Mutating an antibody Fv against a bacterial replication protein

Our target is a bacterial replication protein, or possibly one domain of it: MTDVDNQKQDGRVRNWSWIVYPDSAPENWRSILDETGEKWIESPLHDKDINETTNEIKKPHWHIIVSFKNKKSYEQALDIAKPLHSPDPI

Our starting binder is an antibody Fv with these heavy and light chains: VH: QVQLVQSGAEVKKPGASVKLSCKASGYTFTDYYMHWVRQAPGQSLEWLGWIDPEDGDTQYSQKFQDRVTITRDTSARTSYMELSSLRSGDTAVYFCARSDFPGSPSIMFYWGKGTLVTVSS VL: DIQMTQSPDSLAVSLGERATINCKSSQSLYSEDTKLNYLAWYQQKPGQPPKVLIYWGSTRASGVPDRFSASGSGTDFTLTISSLQAADVAVYYCHQGRSIPFTFGQGTKVEIK

The two are predicted to dock like this:
Amino acid sequence: MTDVDNQKQDGRVRNWSWIVYPDSAPENWRSILDETGEKWIESPLHDKDINETTNEIKKPHWHIIVSFKNKKSYEQALDIAKPLHSPDPI
Amino acid sequence: QVQLVQSGAEVKKPGASVKLSCKASGYTFTDYYMHWVRQAPGQSLEWLGWIDPEDGDTQYSQKFQDRVTITRDTSARTSYMELSSLRSGDTAVYFCARSDFPGSPSIMFYWGKGTLVTVSS
Amino acid sequence: DIQMTQSPDSLAVSLGERATINCKSSQSLYSEDTKLNYLAWYQQKPGQPPKVLIYWGSTRASGVPDRFSASGSGTDFTLTISSLQAADVAVYYCHQGRSIPFTFGQGTKVEIK
């Protein structure tokens, strides 16, 4: 995230990111995001990342960024991340 | 198509202020951040700040925050940049520019043609 | 502030030959949260506004010819024009969008030899 993505007056920002796990996400998770009508992007699948605390390979995952037309609070972003079975948004 | 039409050239004396305009068309004005960037003759680009046109929230380069004010009029689909206490070092072309993409609002995909401001005694 | 340093300041290349421009940032432009490098390359021709060529370190903007490519991560980035054409004569700027204030390199003037 850039400084603008982290700059919040009331905790609301336009850009939110989170992780989607192939192991837990619904098969239609991309359709769930598309139905929001917001612009979003996904990374390539990350399957070699290392947890620096444990030094173990992290579960396979995608990084998702959603760029909302209106600023969203953490709770509003969380409402979108929950159906994807994702951890908390950033 | 996205267009950003900027106001005409200005000649100012030191100590004066200038207020430039940037009229947007071809998209929903409130959906995207608007940047202001300047370029002195023969020099690199210098970011001044940006505005979220939806709520008027701004961020400024700390170098300019005492002298720059960026505003907008949503009904006119126009952003304004005002620079006060002008000095000769403020002579530059001033651009407005709009972002486009998720995940990096700092990428400036659409630019106005620029407005020359000349500050001379 | 993140400082952006380009090399060389100017570059003369024969038509059809490769041009290479380097950019170094004083701090990492890579975000662990997004896995993106917040580095862009802009082209500016005389009397025109800048035009984005590359963003996120290596992603070519729509409509930009594939002779433009870019690589790098963190603090070190490279723009390559694989076969210079007359239309590529311009000043090229790298730009960081990671941290306010967003900053540009000093520019690299590319000319035909």
């Amino acid at each position: 995230m850039t400084d603008v993505d982290n700059q919040k007056q009331d905790g609301r920002v336009r850009n939110w990111s989170w992780i989607v796990y192939p192991d837990s996400a619904p098969e239609n998770w991309r359709s769930i995001l598309d139905e929001t009508g917001e612009k979003w992007i996904e990374s390539p699948l990350h399957d070699k990342d290392i947890n620096e605390t444990t030094n173990e390979i992290k579960k396979p995952h995608w990084h998702i960024i959603v760029s909302f037309k209106n600023k969203k609070s953490y709770e509003q972003a969380l409402d979108i991340a929950k159906p994807l079975h994702s951890p908390d948004p950033i | 198509q996205v267009q950003l039409v900027q106001s005409g050239a200005e000649v100012k004396k030191p100590g004066a202020s200038v207020k430039l305009s940037c009229k947007a068309s071809g998209y929903t004005f409130t959906d995207y951040y608007m940047h202001w960037v300047r370029q002195a003759p023969g020099q690199s680009l210098e970011w001044l700040g940006w505005i979220d046109p939806e709520d008027g929230d701004t961020q400024y380069s700390q170098k300019f925050q005492d002298r720059v004010t960026i505003t907008r009029d949503t009904s006119a689909r126009t952003s304004y940049m005002e620079l006060s206490s002008l000095r000769s070092g403020d002579t530059a072309v001033y651009f407005c520019a709009r972002s486009d993409f998720p995940g990096s609002p700092s990428i400036m995909f659409y630019w106005g043609k620029g407005t020359l401001v000349t500050v001379s005694s | 502030d993140i400082q952006m340093t380009q090399s060389p300041d100017s570059l003369a290349v024969s038509l059809g030959e490769r041009a290479t421009i380097n950019c170094k940032s004083s701090q990492s432009l890579y975000s662990e949260d997004t896995k993106l490098n917040y580095l862009a390359w802009y082209q500016q021709k005389p009397g025109q506004p800048p035009k984005v060529l590359i963003y996120w370190g290596s992603t070519r903007a729509s409509g930009v010819p594939d002779r433009f490519s870019a690589s790098g991560s963190g603090t070190d980035f490279t723009l390559t024009i694989s076969s210079l054409q007359a239309a590529d004569v311009a000043v090229y700027y790298c730009h960081q969008g990671r941290s306010i204030p967003f900053t540009f390199g000093q520019g690299t003037k590319v000319e035909i030899k």

Numbering runs sequentially along each chain and follows no antibody scheme. At the starting site, the heavy chain faces the target's basic loop residues R14, K39, K69 and K71. The light chain meets the target's N-terminus and a strand surface bearing I41, H63 and I65. All the structures and effects we will see are computed, and none has been confirmed by experiment. Each candidate is made from, and compared with, the best design so far, which we call the working design.

We begin with light W56L in CDR-L2, where the tryptophan rests against target I41. Predicted binding is weaker, and no reliable pose emerges. Leucine is also hydrophobic, but it may be too small to cover I41 as the broad ring does.

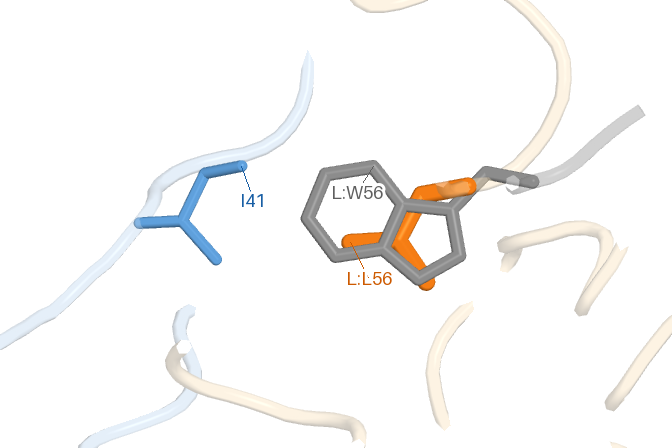
Light W56L beside target I41, with the old side chain in gray, the new one in orange and the target in blue. In every panel, a dashed line is a polar contact in that particular model; the text goes by what most predictions agree on, which may be fewer bonds.

Heavy M108L changes a CDR-H3 methionine that has no consistent contact with the target. The candidate underperforms in silico, and its placement is uncertain. The contacts do not explain this result.

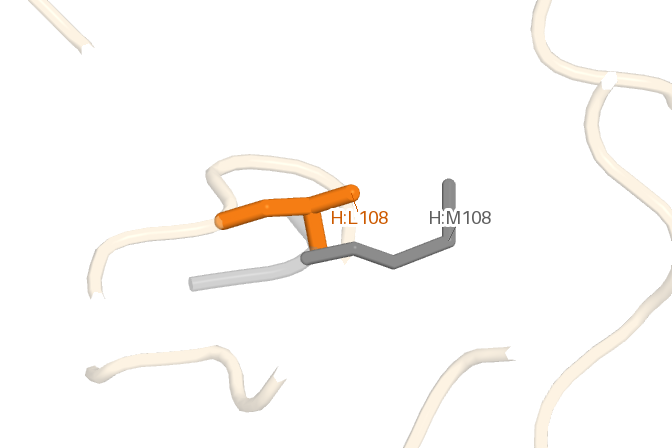
Heavy M108L, with no target residue near enough to show.

In the same loop, heavy D100R replaces an aspartate that forms a salt bridge with target K39. The predicted loss is large. We have no trustworthy pose to inspect, but the charge reversal probably turns an attraction to the lysine into repulsion.

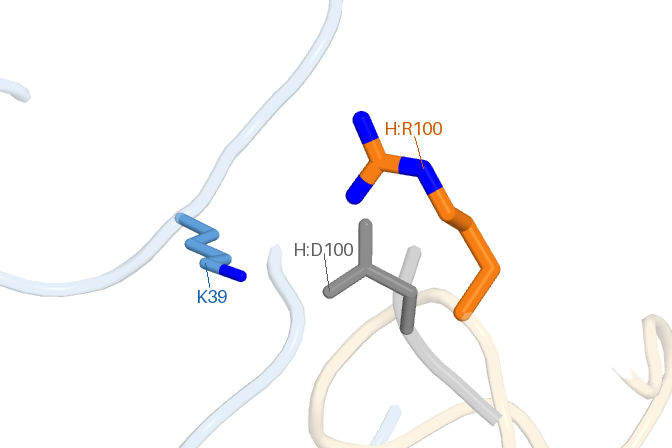
Heavy D100R, overlaid on the earlier pose, with target K39.

Now take two mutations together, heavy D52W and heavy P102W. The CDR-H2 aspartate makes salt bridges to target R14 and K71, while the CDR-H3 proline lies against target K39, W40 and S67. This candidate is predicted to bind far more weakly and has no dependable pose. Lost charge pairing and crowding by the big rings are both plausible, and we cannot divide the blame.

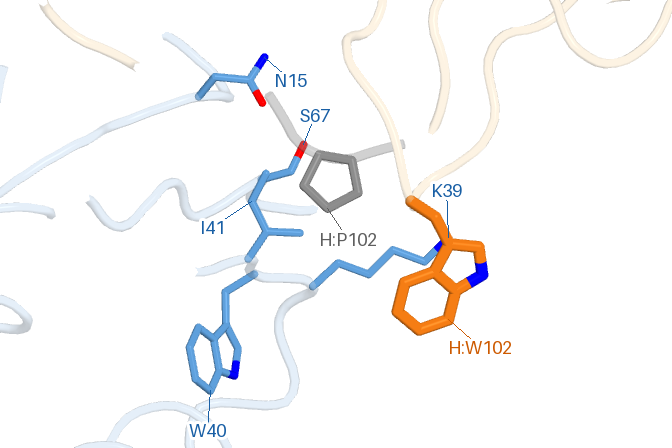
Heavy P102W, overlaid on the earlier pose, among target N15, K39, W40, I41 and S67.

Light R98Q alters a CDR-L3 residue whose backbone hydrogen-bonds to the backbone of target D3. The mutation is expected to hurt, and the complex cannot be modelled with confidence. Glutamine could make the same backbone bond, so that contact leaves the result unexplained.

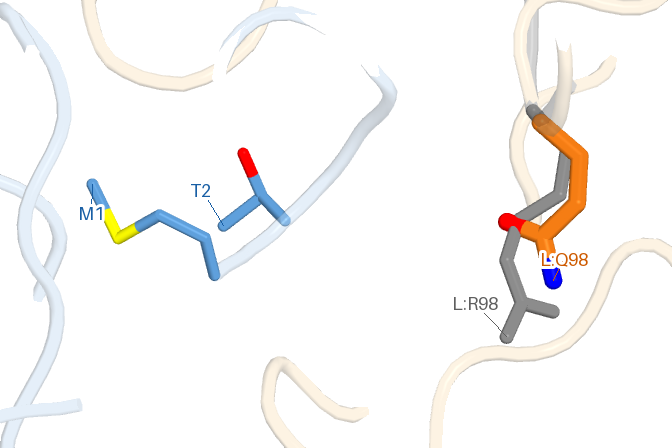
Light R98Q near target M1 and T2.

With heavy Y33L, we replace a CDR-H1 tyrosine that leans on target R14. The result is a predicted loss, with no clear pose. A flat aromatic ring is a good partner for arginine, and branched leucine may be a poor substitute.

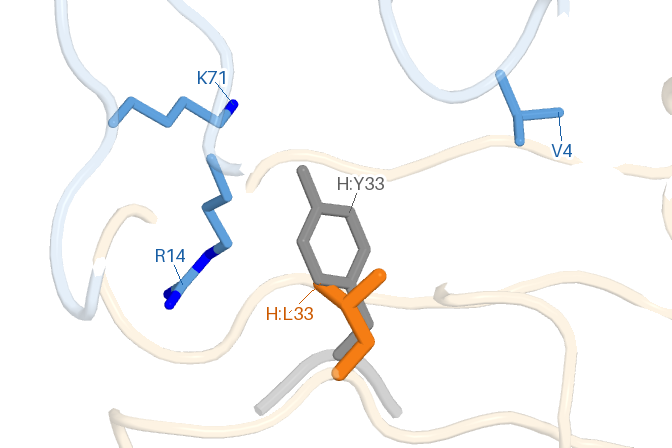
Heavy Y33L with target V4, R14 and K71.

Next we combine heavy S106P with light T34M. The CDR-H3 serine has no stable target contact, and the CDR-L1 threonine touches target M1 and I65. Predicted binding is stronger, so both mutations enter the working design. The proline still has no regular partner, but the methionine lies across target I41, E42, S43, H63 and I65. Among other shifts, light D33 gains a backbone hydrogen bond to target H46, and heavy F101 replaces heavy P102 against target K39. The long, flexible methionine probably fills this surface better, although this pair alone cannot assign the credit.

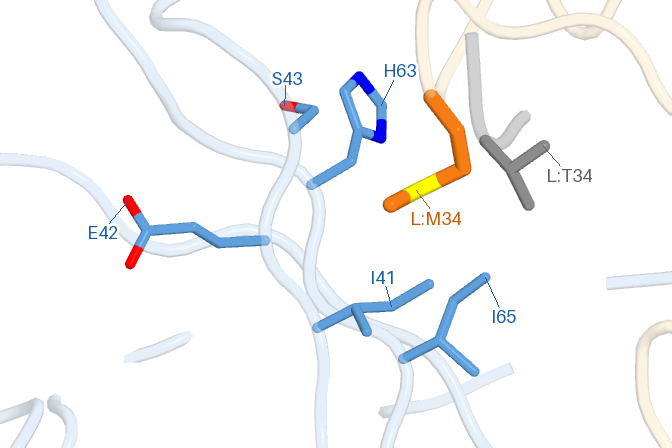
Light T34M against target I41, E42, S43, H63 and I65, with the old binder overlaid on the new pose.

Heavy P105Y and light D33R also come together. The CDR-H3 proline only grazes target T2, while the CDR-L1 aspartate has that bond to H46 and sits against target H63. Predicted binding is much weaker. The pose shifts, the tyrosine finds no lasting contact, and heavy W50 loses target V4. The arginine keeps the aspartate's contacts and adds hydrogen bonds to target D5 and S17. Those extra bonds apparently fail to offset the rearrangement, which either mutation could cause.

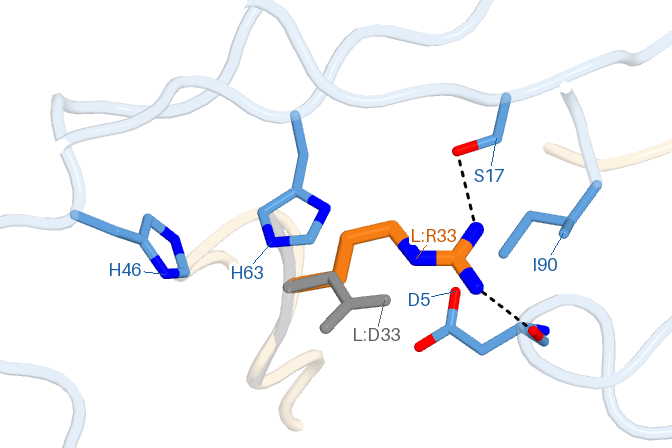
Light D33R with target D5, S17, H46, H63 and I90.

Light S31D changes a CDR-L1 serine that has no persistent target contact in the working design. This brings a predicted gain, and we carry it forward. The aspartate hydrogen-bonds to the backbone of target M1, so its carboxylate may help anchor the N-terminus.

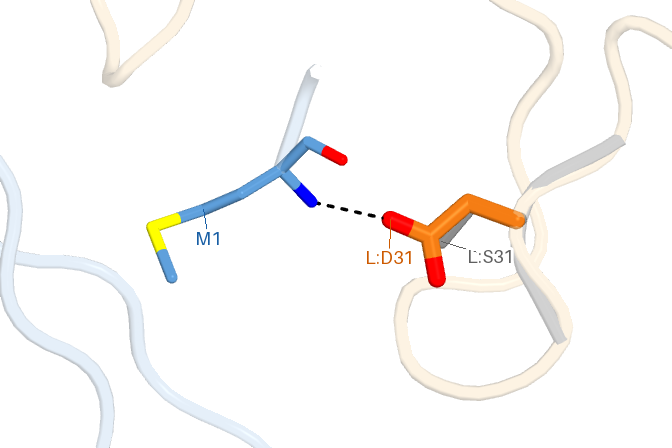
Light S31D beside target M1.

Light M34T restores threonine where methionine spans target I41, E42, S43, H63 and I65. The candidate underperforms by a wide margin in silico and has no convincing pose. Because heavy P106 stays, this isolates the methionine's value in the current background. Threonine probably lacks the reach to cover the patch.

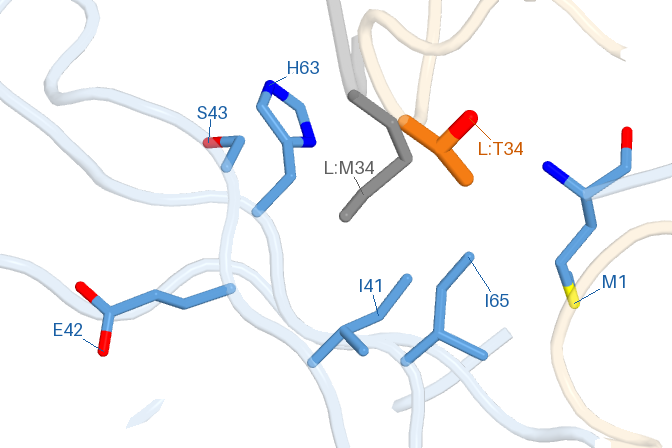
Light M34T, overlaid on the earlier pose, with target M1, I41, E42, S43, H63 and I65.

Next door, light D33F replaces the aspartate that touches target H63 and bonds through its backbone to target H46. It is predicted to bind more weakly. Phenylalanine keeps both contacts, so they do not account for the difference. Since arginine here was also part of a predicted loss, a small acidic residue may suit the position.

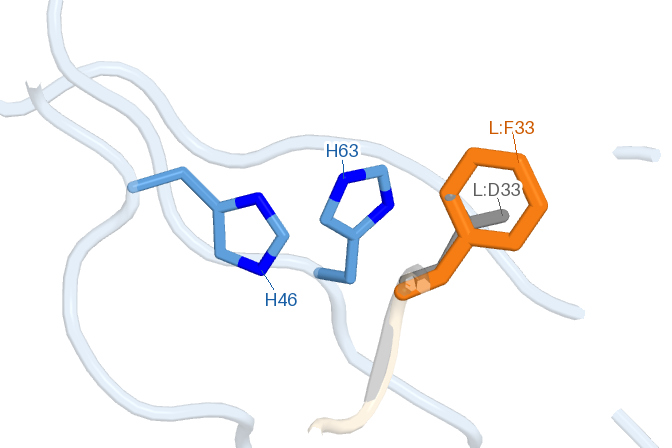
Light D33F beside target H46 and H63.

Heavy D52T returns us to the aspartate that pairs with target R14 and K71. We see a large predicted loss. Threonine touches R14 but makes neither salt bridge. Heavy T30 and D31 lose their backbone bonds to R14, and heavy D55 switches from K71 to R14. New contacts, including a salt bridge from heavy D31 to target K69, do not compensate. The aspartate seems to organize this network, which also fits the candidate with tryptophan here.

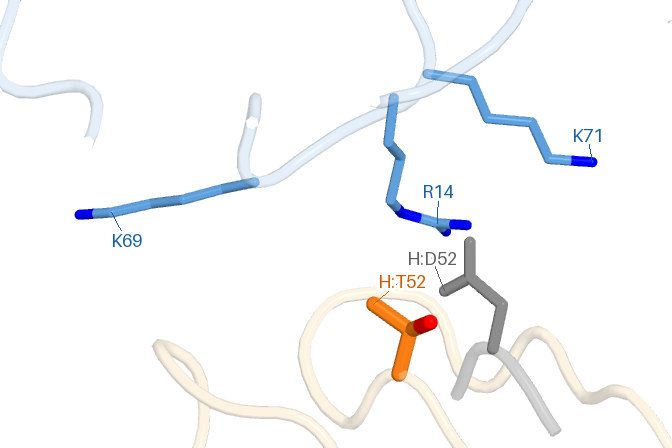
Heavy D52T with target R14, K69 and K71.

Also in CDR-H2, heavy W50L exchanges a tryptophan that presses against target V4. This candidate outperforms the working design in silico and takes its place. Leucine only brushes V4, but heavy P102 gains contact with target F68 and K69, and heavy S104 with target T2. Removing bulk may let CDR-H3 settle closer to the target.

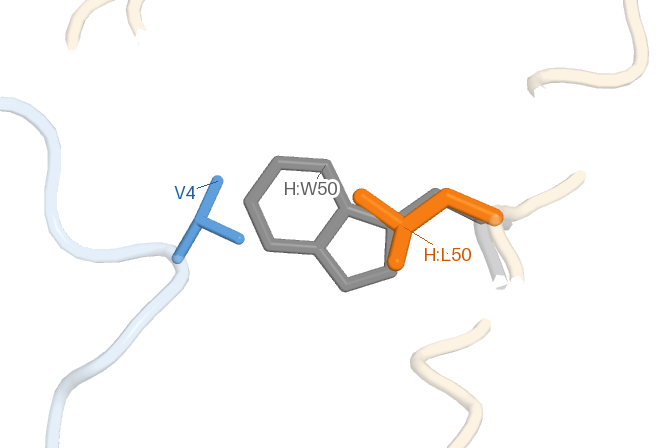
Heavy W50L beside target V4.

Now consider heavy T30L with heavy L50Y. The CDR-H1 threonine bonds through its backbone to target R14, and the leucine has its glancing contact with target V4. Together they are expected to hurt. The R14 bond survives, but the tyrosine makes no firm contact, and CDR-H3 loses contacts with target T2, S67 and K69. Renewed aromatic bulk at heavy position 50 is a plausible cause, though neither mutation is tested alone.

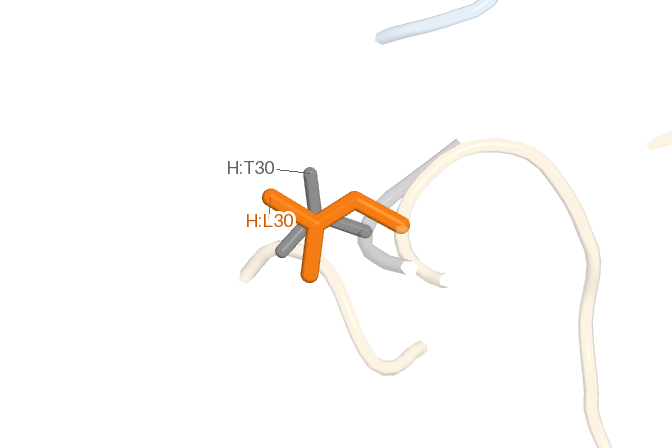
Heavy T30L, with no target residue close enough to draw.

Heavy M108L comes up again, with the methionine still lacking a regular target partner. This time predicted binding is essentially unchanged, and the working design keeps methionine. Leucine makes no sustained contact either. The earlier predicted loss therefore seems to depend on the surrounding sequence.

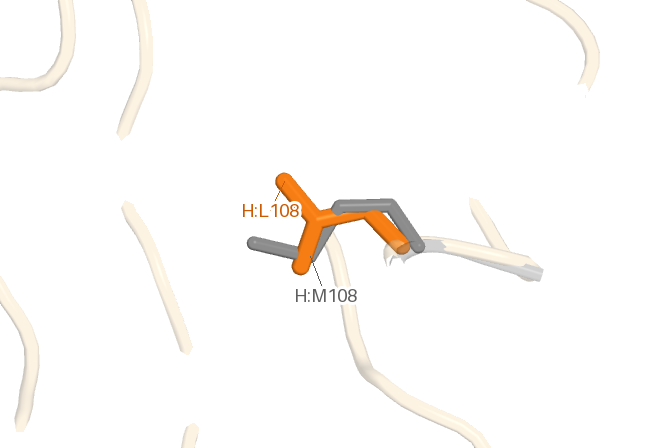
Heavy M108L, with no target residue within drawing range.

The best design overall carries heavy W50L and S106P with light S31D and T34M. Its interface is confidently modelled, and it is predicted to bind far more tightly than the start.

Here is its sequence: VH: QVQLVQSGAEVKKPGASVKLSCKASGYTFTDYYMHWVRQAPGQSLEWLGLIDPEDGDTQYSQKFQDRVTITRDTSARTSYMELSSLRSGDTAVYFCARSDFPGSPPIMFYWGKGTLVTVSS VL: DIQMTQSPDSLAVSLGERATINCKSSQSLYDEDMKLNYLAWYQQKPGQPPKVLIYWGSTRASGVPDRFSASGSGTDFTLTISSLQAADVAVYYCHQGRSIPFTFGQGTKVEIK

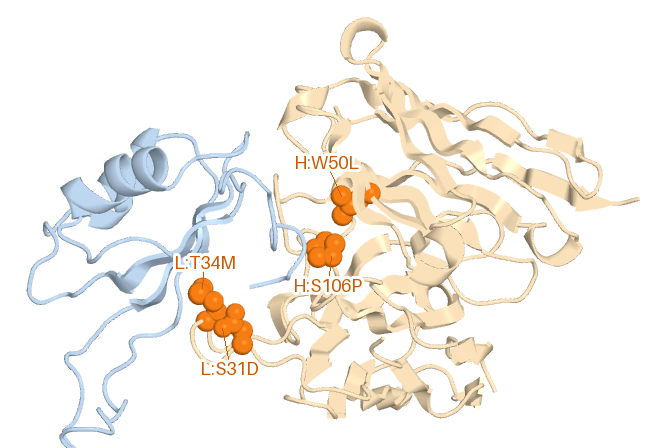
The final complex, with the target in pale blue, the binder in pale orange and the mutated side chains as orange spheres.

So what does this target want from a binder? The predictions favor acidic side chains facing its basic loops: heavy D52 pairing with target R14 and K71, heavy D55 and D57 joining it at K71, and heavy D100 pairing with target K39. They favor aromatic rings at heavy Y33, against target R14, and light W56, against target I41. In CDR-L1, they favor a long hydrophobic side chain at light position 34 to cover the strand surface, an aspartate at light position 31 to hold the target's N-terminus, and keeping light D33.

The predictions also favor leucine over a bulky ring at heavy position 50, probably to give CDR-H3 room to approach. They argue against removing or reversing the key negative charges, shortening light M34 and, less certainly because the mutations came in pairs, putting large aromatics in place of heavy P102 or P105.